# Edits to a minibinder against a PEP-CTERM sorting domain-containing protein

Target, a PEP-CTERM sorting domain-containing protein from Pseudomonadota (possibly one domain of it): MNIKPLIRSLCVIGAITTISASANAAPIFFAGNGHYYEHIATTTTWTAARTAALGMTHLGQSGYLATITSAAENMFLATMLTSNDGWIGGTDQAAEGDWKWADGPEAGVTFWNGAAGGSSPTFASWNFGEPNDVNGEDYAHLQIGLWNDLPNISTSRGYFVEYNATVPEPGTLALFALGLAGLGLARRRKAA

Starting binder, 94 residues: MKEESKELIEFLKENQNKNKTESDFDYFVEELAKVELSDEQLKELKEKFKEIIKDKIYMNQQKLAKTMSKIGKEVGISDKAVKVLTVIILLALN

A model of the two together, with the target as the first chain:
């Protein structure tokens, strides 16, 4: 039984995967809060999407599944990215009926209490009859313009990544040059 | 322009079937005004929205999106305007 060829094949596969990940489009700026957003079309579970988002970077900041705290932000995600369907950072996994943002500046903040007849202390944009919370651990996704909840076993959609990239306002060309020349490889290679 | 956008949003508000605040509708006016639509286009959209409301198309996001794409071609508005209007309808009427 020859194990060495198997190990060498795995190393080659790893290198190819790294190269593929570096071709992603740049995140898009939202003036309403100064954050950057992108949609990742890779379909996956919410948990895998969260882990992937936390491993991404833009302008030196780690990504996170998008948190939506205003109608303006909701409209931006629904209208300005490459898709209007994907996981967002809301979950009631820790306590049923207590919907919190998982990561980012709003990590741990409750945005909804209850099921479909519930209420928000801030902002929410649930679809009619949502959240229906029938399967226990549920996770929020945006679809077209409203939110629904789904269990983690769902793998039919991509996800929205947000970056709280509050850097000093540099010259536009200097930032662009850094993104293309100095940081392009580093930013893209870890998405694999 | 902003006045015609306000009239379209007031039409949606009069036909809402849920709880939305005055500040929510003021926001919709502001966002609709950013999409450069002519007064004639806004008036034509208001007439098209009567069917959406009558047939409760807004209660099905995918059917609404398909209908709005067709309306956008008929009225001659951009894909971005179609997306913005679709989201405004969803937020205002659901």
């Amino acid at each position: 039984m020859n194990i060495k060829p198997l190990i060498r094949s795995l190393c080659v596969i790893g290198a190819i995967t790294t190269i593929s990940a570096s071709a992603n489009a740049a995140p898009i700026f939202f003036a309403g809060n100064g954050h950057y957003y992108e949609h990742i079309a890779t379909t996956t579970t919410w948990t895998a999407a969260r882990t992937a988002a936390l491993g991404m970077t833009h302008l030196g900041q780690s990504g996170y599944l998008a948190t939506i705290t205003s109608a303006a932000e909701n409209m931006f995600l629904a209208t300005m990215l490459t898709s209007n369907d994907g996981w967002i950072g809301g979950t009631d996994q820790a306590a049923e009926g207590d919907w919190k943002w998982a990561d980012g500046p709003e990590a741990g903040v409750t945005f909804w209490n209850g099921a479909a007849g519930g209420s928000s202390p801030t902002f929410a944009s649930w679809n009619f009859g949502e959240p229906n919370d029938v399967n226990g651990e549920d996770y929020a996704h945006l679809q077209i313009g409203l939110w629904n909840d789904l269990p983690n076993i769902s793998t039919s959609r991509g996800y929205f990544v947000e970056y709280n990239a509050t850097v000093p306002e540099p010259g536009t060309l200097a930032l662009f040059a850094l993104g293309l020349a100095g940081l392009g490889l580093a930013r893209r290679r870890k998405a694999a | 322009m902003k006045e015609e956008s306000k009239e379209l949003i007031e039409f949606l508000k009069e036909n809402q079937n849920k709880n939305k605040t005055e500040s929510d509708f003021d926001y919709f006016v502001e966002e609709l005004a950013k999409v450069e639509l002519s007064d004639e286009q806004l008036k034509e959209l208001k007439e098209k929205f009567k069917e959406i409301i009558k047939d409760k198309i807004y209660m099905n996001q995918q059917k609404l999106a398909k209908t709005m794409s067709k309306i956008g071609k008929e009225v001659g508005i951009s894909d971005k305007a179609v997306k913005v209007l679709t989201v405004i309808i969803l937020l205002a009427l659901n």

The site combined a target helix bearing Ala71, Ala72, Met75 and Thr79 with a stretch of strand and loop from Gln143 to Leu146. Helix 5 of the starting binder spanned both. Its Lys80, Lys83, Val84, Val87 and Ile88 lay against the patch formed by target Met75, Thr79 and Met80, while Leu90 and the terminal Asn94 reached target Leu146. Binder Tyr27 and Glu31, on helix 2, also met the target helix, and Gln61, on helix 4, hydrogen-bonded to the backbone of target Gln143, Gly145 and Leu146.

All structures and binding outcomes described here were predicted by computation, and none was measured. Each variant was built on and compared with the best design at that point, called the parent. Edits always refer to binder residues.

## Lys80 to Arg and Leu90 to Asn

Changing Lys80 to Arg and Leu90 to Asn gave a large predicted gain, and the variant became the parent. Lys80 had rested against target Met80, whereas arginine hydrogen-bonded to the backbone of target Thr79. Asn90 kept leucine's contacts with target Ile144 and Leu146 and added a hydrogen bond to the Ile144 backbone, which a hydrocarbon side chain cannot make. Binder Thr86 and Leu91 gained contacts with target Ile144 and Gly145, respectively, while Gln61 traded its bond to target Gln143 for packing and left Leu146. Either edit could have been responsible.

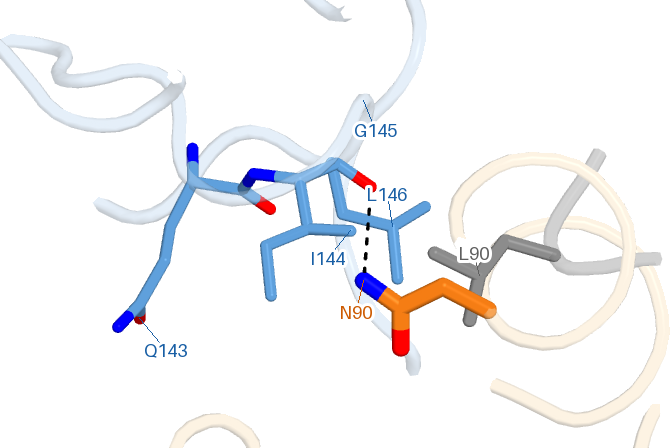
Leu90 to Asn beside target Gln143 to Leu146, with the old side chain gray, the new one orange and target residues blue. Throughout, dashed lines are the polar contacts of just the one model drawn; the description keeps to bonds found in a majority of the models.

## Lys18 to Pro and Thr86 to Glu

Lys18 to Pro with Thr86 to Glu produced a predicted loss and was set aside. Lys18, in a binder loop, had lain against target Phe128, but proline made no lasting contact. Glu86 still touched target Ile144, placing a charge beside a hydrophobic side chain. Both the missing contact and the added charge were plausible costs.

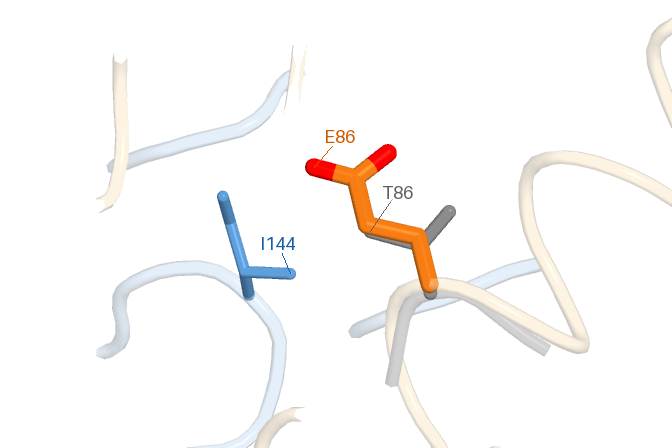
Thr86 to Glu beside target Ile144.

## Val87 to Ile and Ile88 to Asp

Val87 to Ile and Ile88 to Asp brought a large predicted loss, and the binder could not be placed reliably on the target. In the parent, Val87 sat among target Met75, Ala78, Thr79 and Ile144, bridging the two halves of the site, and Ile88 grazed Met75. An extra carbon may have crowded that space, or aspartate, charged and a poor helix former, may have unsettled helix 5.

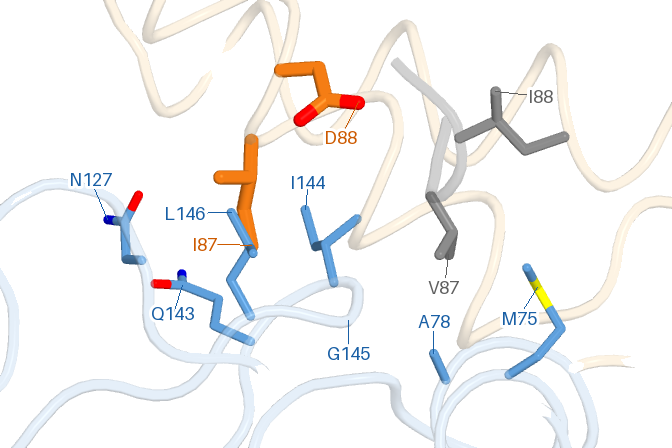
Val87 to Ile and Ile88 to Asp, laid onto the parent's pose near target Met75, Ala78 and Ile144.

## Val87 to Tyr and Asn90 to Leu

For Val87 to Tyr with Asn90 to Leu, the predicted loss was large, and no dependable binding mode emerged. Tyrosine was probably too bulky for valine's place between the target helix and Ile144, while leucine could not supply asparagine's hydrogen bond to the target backbone. The two effects could not be separated.

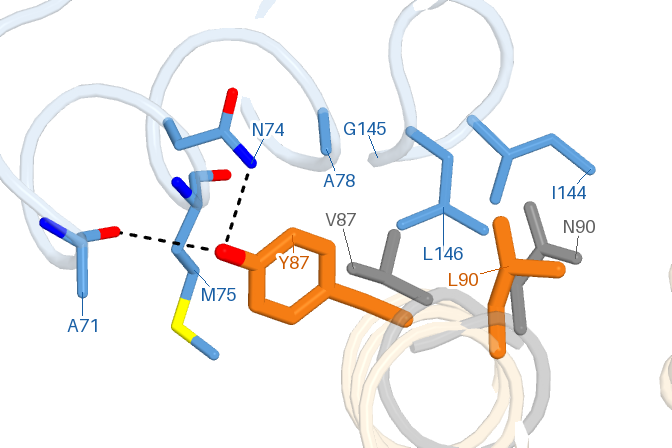
Val87 to Tyr and Asn90 to Leu near target Met75, Ala78, Ile144 and Leu146.

## Gln62 to Glu and Ser69 to Glu

Gln62 to Glu and Ser69 to Glu yielded a predicted gain, and both were carried forward. The edits added negative charge to helix 4, but neither position touched the target consistently before or after. The contacts did not explain the result.

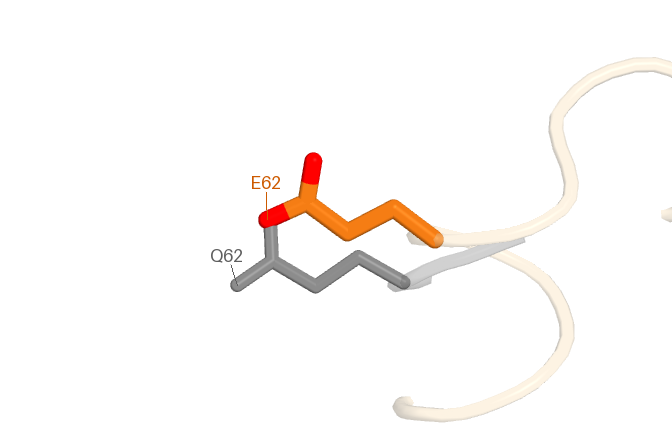
Gln62 to Glu, with no target residue near enough to be drawn.

## Glu31 to Met and Lys34 to Glu

On helix 2, Glu31 to Met and Lys34 to Glu led to a predicted loss, so the parent stood. Methionine met target Met75 as glutamate had, and position 34 stayed out of the interface. A more hydrophobic partner for Met75 thus offered no evident benefit in this pairing, although the contacts gave no clear cause for the decline.

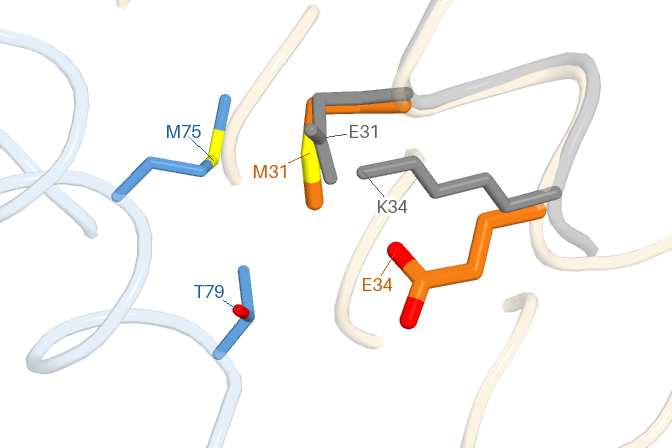
Glu31 to Met and Lys34 to Glu with target Met75 and Thr79, the parent laid onto the new pose.

## Asn17 to Ser and Lys83 to Phe

Combining Asn17 to Ser with Lys83 to Phe caused a large predicted loss and left the binder's placement uncertain. Asn17 had only brushed target Phe128, whereas Lys83 had hydrogen-bonded to the backbone of target Leu81. A phenyl ring cannot replace lysine's amine as a donor, which made position 83 the likelier cause.

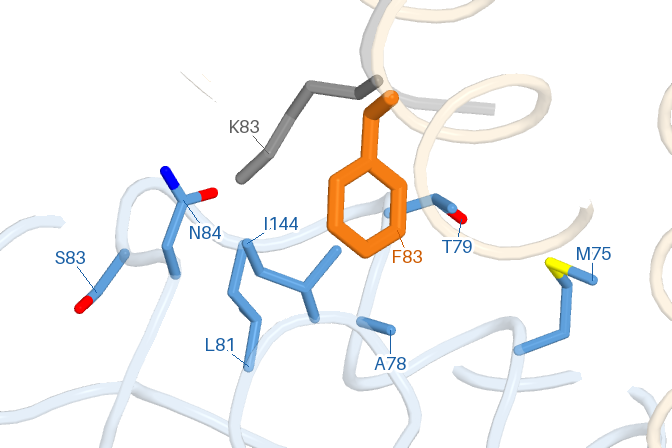
Lys83 to Phe, laid onto the parent's pose near target Ala78, Thr79 and Leu81.

## Gln61 to Leu and Lys83 to Thr

Gln61 to Leu and Lys83 to Thr resulted in a large predicted loss, with no convincing complex. In the parent, Gln61 leaned on target Gln143 and Lys83 bonded to the target Leu81 backbone. Threonine can donate a hydrogen bond but was probably too short to reach, and leucine removed a polar neighbor of Gln143.

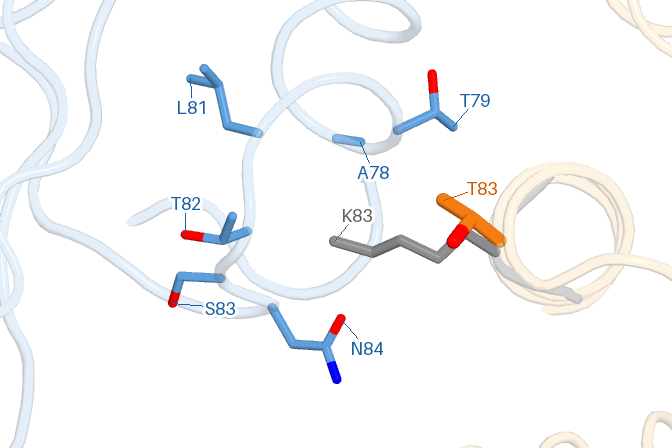
Lys83 to Thr, laid onto the parent's pose near target Thr79, Leu81 and Thr82.

## Glu31 to Lys and Val87 to Ala

The variant carrying Glu31 to Lys and Val87 to Ala showed a large predicted loss and could not be positioned with confidence. Lysine reversed the charge next to target Met75. Alanine probably left a gap where valine had joined target Met75, Ala78, Thr79 and Ile144, so a smaller residue appeared no more suitable than a larger one.

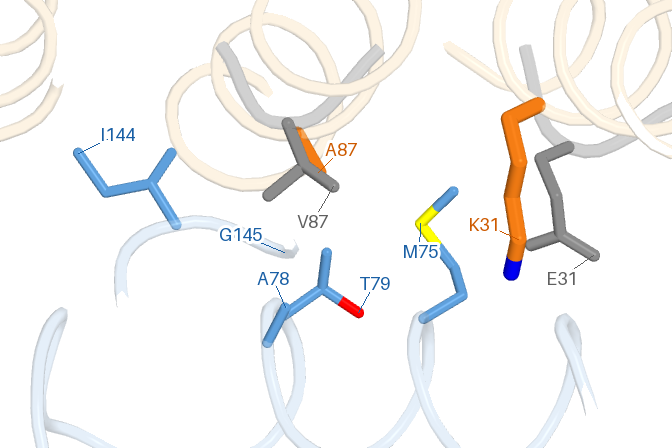
Val87 to Ala and Glu31 to Lys, laid onto the parent's pose near target Met75, Ala78, Thr79 and Ile144.

## Phe49 to Leu and Arg80 to Lys

Phe49 to Leu and Arg80 to Lys delivered a predicted gain, making this variant the parent. Position 49, on helix 3, had no stable target contact in either form. Restoring Lys80 gave up the bond to target Thr79, which suggested that arginine was dispensable and that Asn90 had mattered more in the first variant.

Elsewhere, binder Lys18 and Tyr27 gained hydrogen bonds to the backbones of target Trp126 and Ala71, respectively, and Tyr27 lost touch with target Met75. The binder may have settled slightly differently, but neither edit could be credited alone.

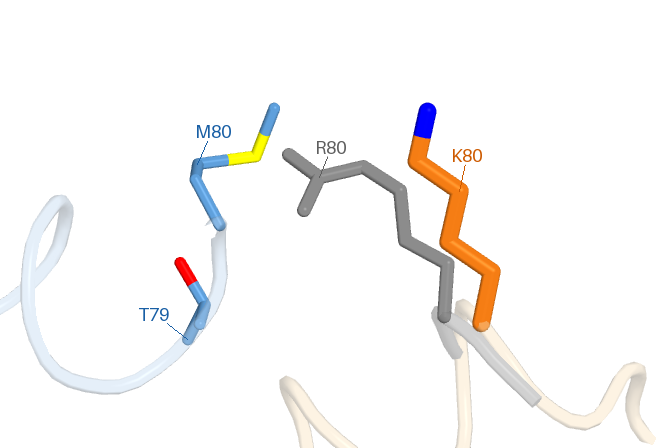
Arg80 to Lys beside target Thr79 and Met80.

## Val87 to Leu and Asn90 to Leu

With Val87 to Leu and Asn90 to Leu came a large predicted loss. Leu87 touched target Met75 and Gly145 but gave up Ala78, Thr79 and Ile144. Leu90 retained only target Leu146, losing both the packing and the hydrogen bond at Ile144. Binder Gln61 regained its bond to target Gln143, but the Asn17–Lys18 loop released target Trp126 and Phe128. A poor fit at the center seemed to have spread to the edge.

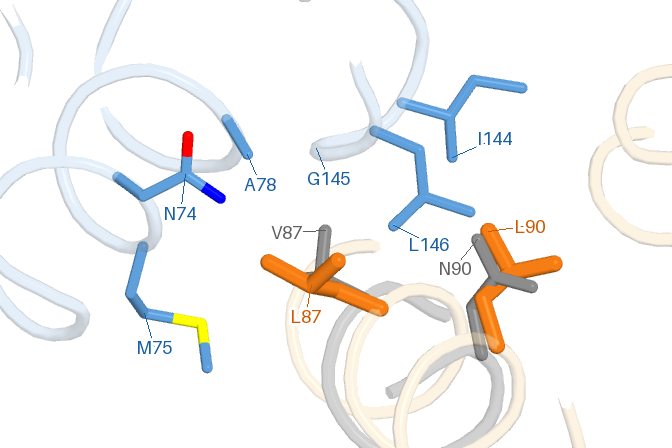
Val87 to Leu and Asn90 to Leu near target Met75, Ile144, Gly145 and Leu146, the parent laid onto the new pose.

## Glu31 to Thr and Asn94 to Gln

Glu31 to Thr together with Asn94 to Gln gave a large predicted loss. Thr31 still met target Met75, and Gln94 still met target Leu146. However, the backbone-to-backbone hydrogen bond between position 94 and target Phe128 disappeared, as did the bond from binder Tyr27 to target Ala71. Glutamine's extra methylene may have displaced the end of the chain.

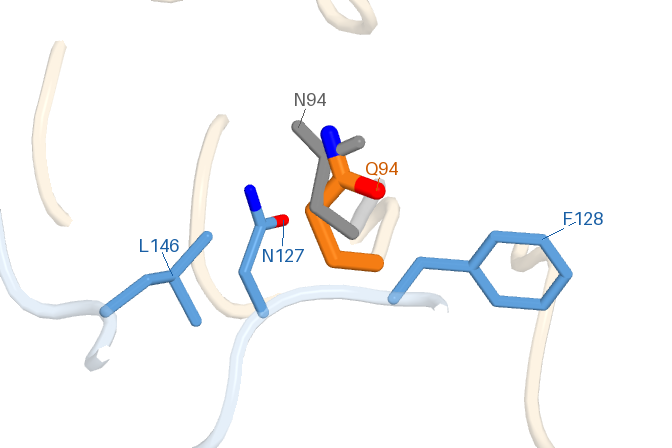
Asn94 to Gln beside target Asn127, Phe128 and Leu146.

## Tyr27 to His and Gln61 to Lys

The outcome of Tyr27 to His and Gln61 to Lys was a predicted loss. The shorter histidine stayed against target Ala71 but no longer bonded to its backbone. Lys61 kept the contact with target Gln143 and hydrogen-bonded to target Asn127, and binder Asn90 gained a bond to the Gln143 backbone. In exchange, binder Lys18 lost its bond to target Trp126, and Asn94 parted from target Leu146.

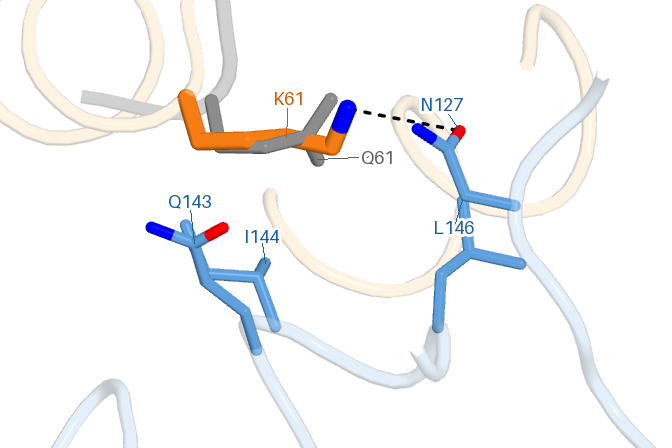
Gln61 to Lys among target Asn127, Gln143, Ile144 and Leu146.

## Lys18 to Ile and Lys83 to Tyr

Editing Lys18 to Ile and Lys83 to Tyr produced a large predicted loss, without a trustworthy bound structure. Lys18 had lain on target Phe128 and bonded to the Trp126 backbone, and Lys83 had done likewise with target Thr79 and Leu81. Lysine offers a flexible hydrocarbon stem tipped with a donor, a combination that branched isoleucine and bulky tyrosine probably could not reproduce.

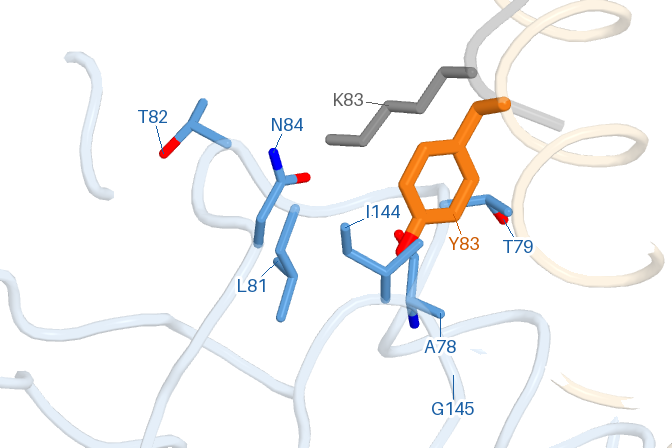
Lys83 to Tyr, laid onto the parent's pose near target Thr79, Leu81 and Ile144.

## Val29 to Tyr and Gln61 to Lys

Val29 to Tyr and Gln61 to Lys left predicted binding essentially unchanged, and the parent was kept. Position 29, on helix 2, remained outside the interface. Lys61 again bonded to target Asn127, with the same exchanges at binder Lys18, Asn90 and Asn94, and Tyr27 regained target Met75. Lys61 therefore looked like an even trade, pointing to His27 as the likelier liability in the earlier pairing.

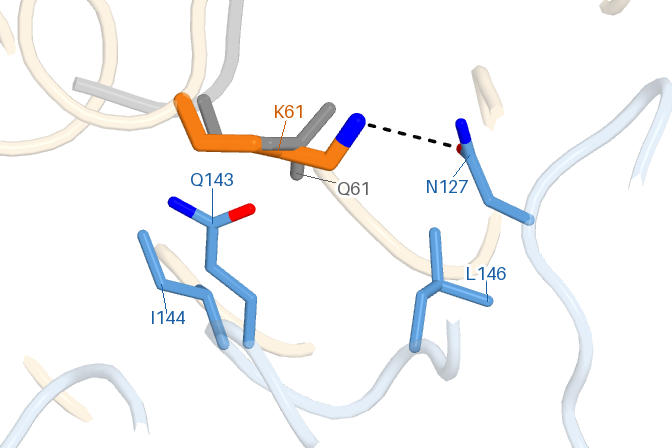
Gln61 to Lys near target Asn127 and Gln143.

## Lys83 to Val and Val87 to Ile

Lys83 to Val with Val87 to Ile incurred a predicted loss, and the binder shifted on the target. Val83 touched target Thr79 and Ile144 but lacked the Leu81 bond, and Ile87 exchanged all of valine's partners for target Gly145. New contacts from binder Asp24, Tyr27 and Phe28 to target Phe123, Ala72 and Ala71 apparently did not compensate, and the Asn17–Lys18 loop detached from target Trp126 and Phe128.

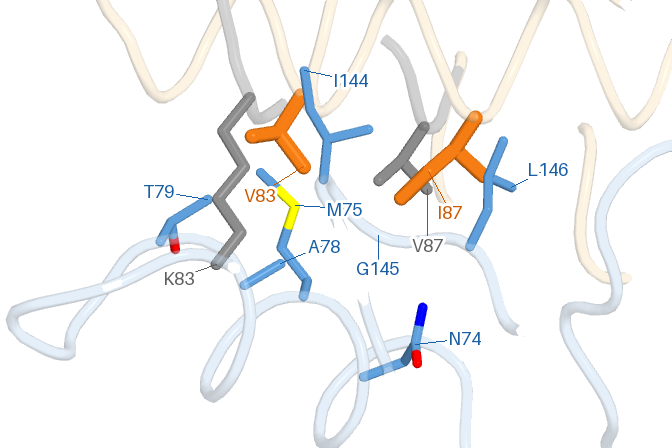
Lys83 to Val and Val87 to Ile near target Thr79, Ile144 and Gly145, the parent laid onto the new pose.

## Asn17 to Val and Glu62 to Ser

Asn17 to Val and Glu62 to Ser were predicted to be about neutral and were not adopted. Valine lay against target Phe128 as asparagine had, suggesting that this contact needed no amide. Serine gave up only a glancing contact that Glu62 made with target Gln143 in this parent.

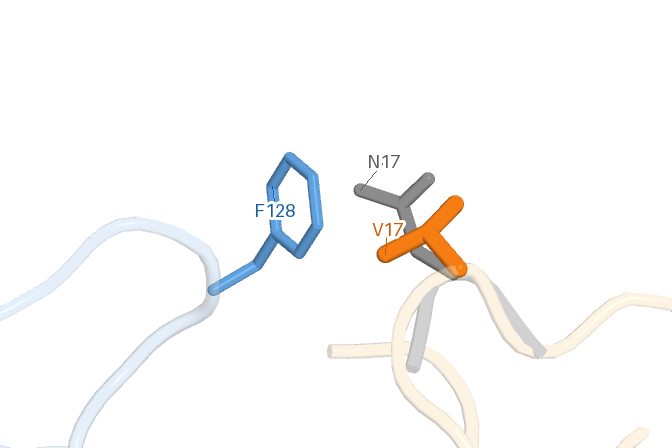
Asn17 to Val beside target Phe128.

## Lys83 to Arg and Asn94 to Gln

Lys83 to Arg and Asn94 to Gln led to a large predicted loss. Arginine preserved the charge but only skimmed target Ala78, Thr79 and Leu81 through Asn84, without lysine's backbone bond. Gln94 again kept target Leu146 while losing the bond to Phe128, and binder Lys18 lost its bond to target Trp126. Similar chemistry seemed insufficient once side-chain length changed.

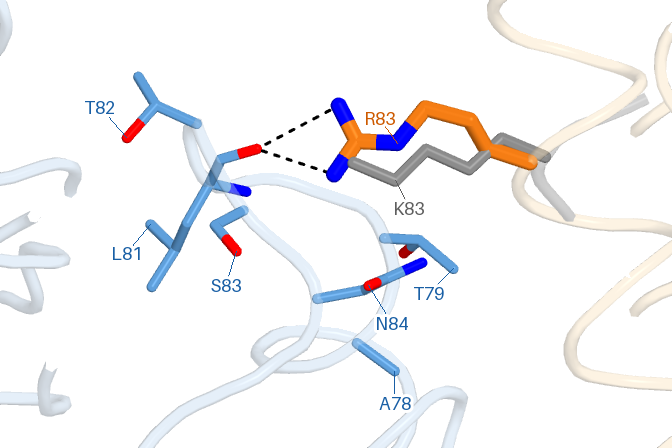
Lys83 to Arg beside target Ala78, Thr79 and Leu81 through Asn84.

## The final design and what the target wants

The best design was the parent established by Phe49 to Leu and Arg80 to Lys. It differed from the start by Phe49 to Leu, Gln62 to Glu, Ser69 to Glu and Leu90 to Asn, and showed a large predicted gain overall, with a confidently modelled interface.

Final binder: MKEESKELIEFLKENQNKNKTESDFDYFVEELAKVELSDEQLKELKEKLKEIIKDKIYMNQEKLAKTMEKIGKEVGISDKAVKVLTVIINLALN

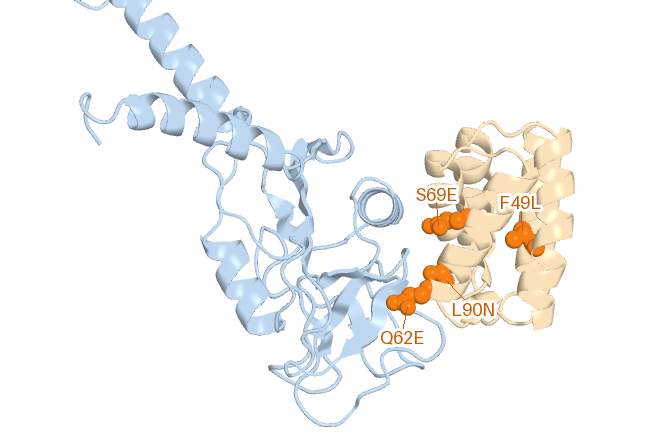
The final complex, with the target pale blue, the binder pale orange and side chains that differ from the start as orange spheres.

The predictions favored a compact hydrophobic center surrounded by hydrogen bonds to the target backbone, although the paired edits made each residue's role an inference. On binder helix 5, they favored valine at 87 to fit among target Met75, Ala78, Thr79 and Ile144, asparagine at 90 to bond to Ile144, and lysine at 83 to reach Leu81. Around these, they favored binder Asn94 at target Phe128 and Leu146, Lys18 at target Trp126 and Phe128, and Tyr27 at target Ala71. Binder Glu31 was best left beside target Met75, while positions 17, 29, 61 and 62 tolerated at least one alternative.

The predictions disfavored resizing Val87, returning Asn90 to leucine, lengthening Asn94, and replacing Lys83, even with arginine. They also disfavored variants that removed the donor at position 18 or put acidic residues at 86 or 88, next to the target's hydrophobic side chains.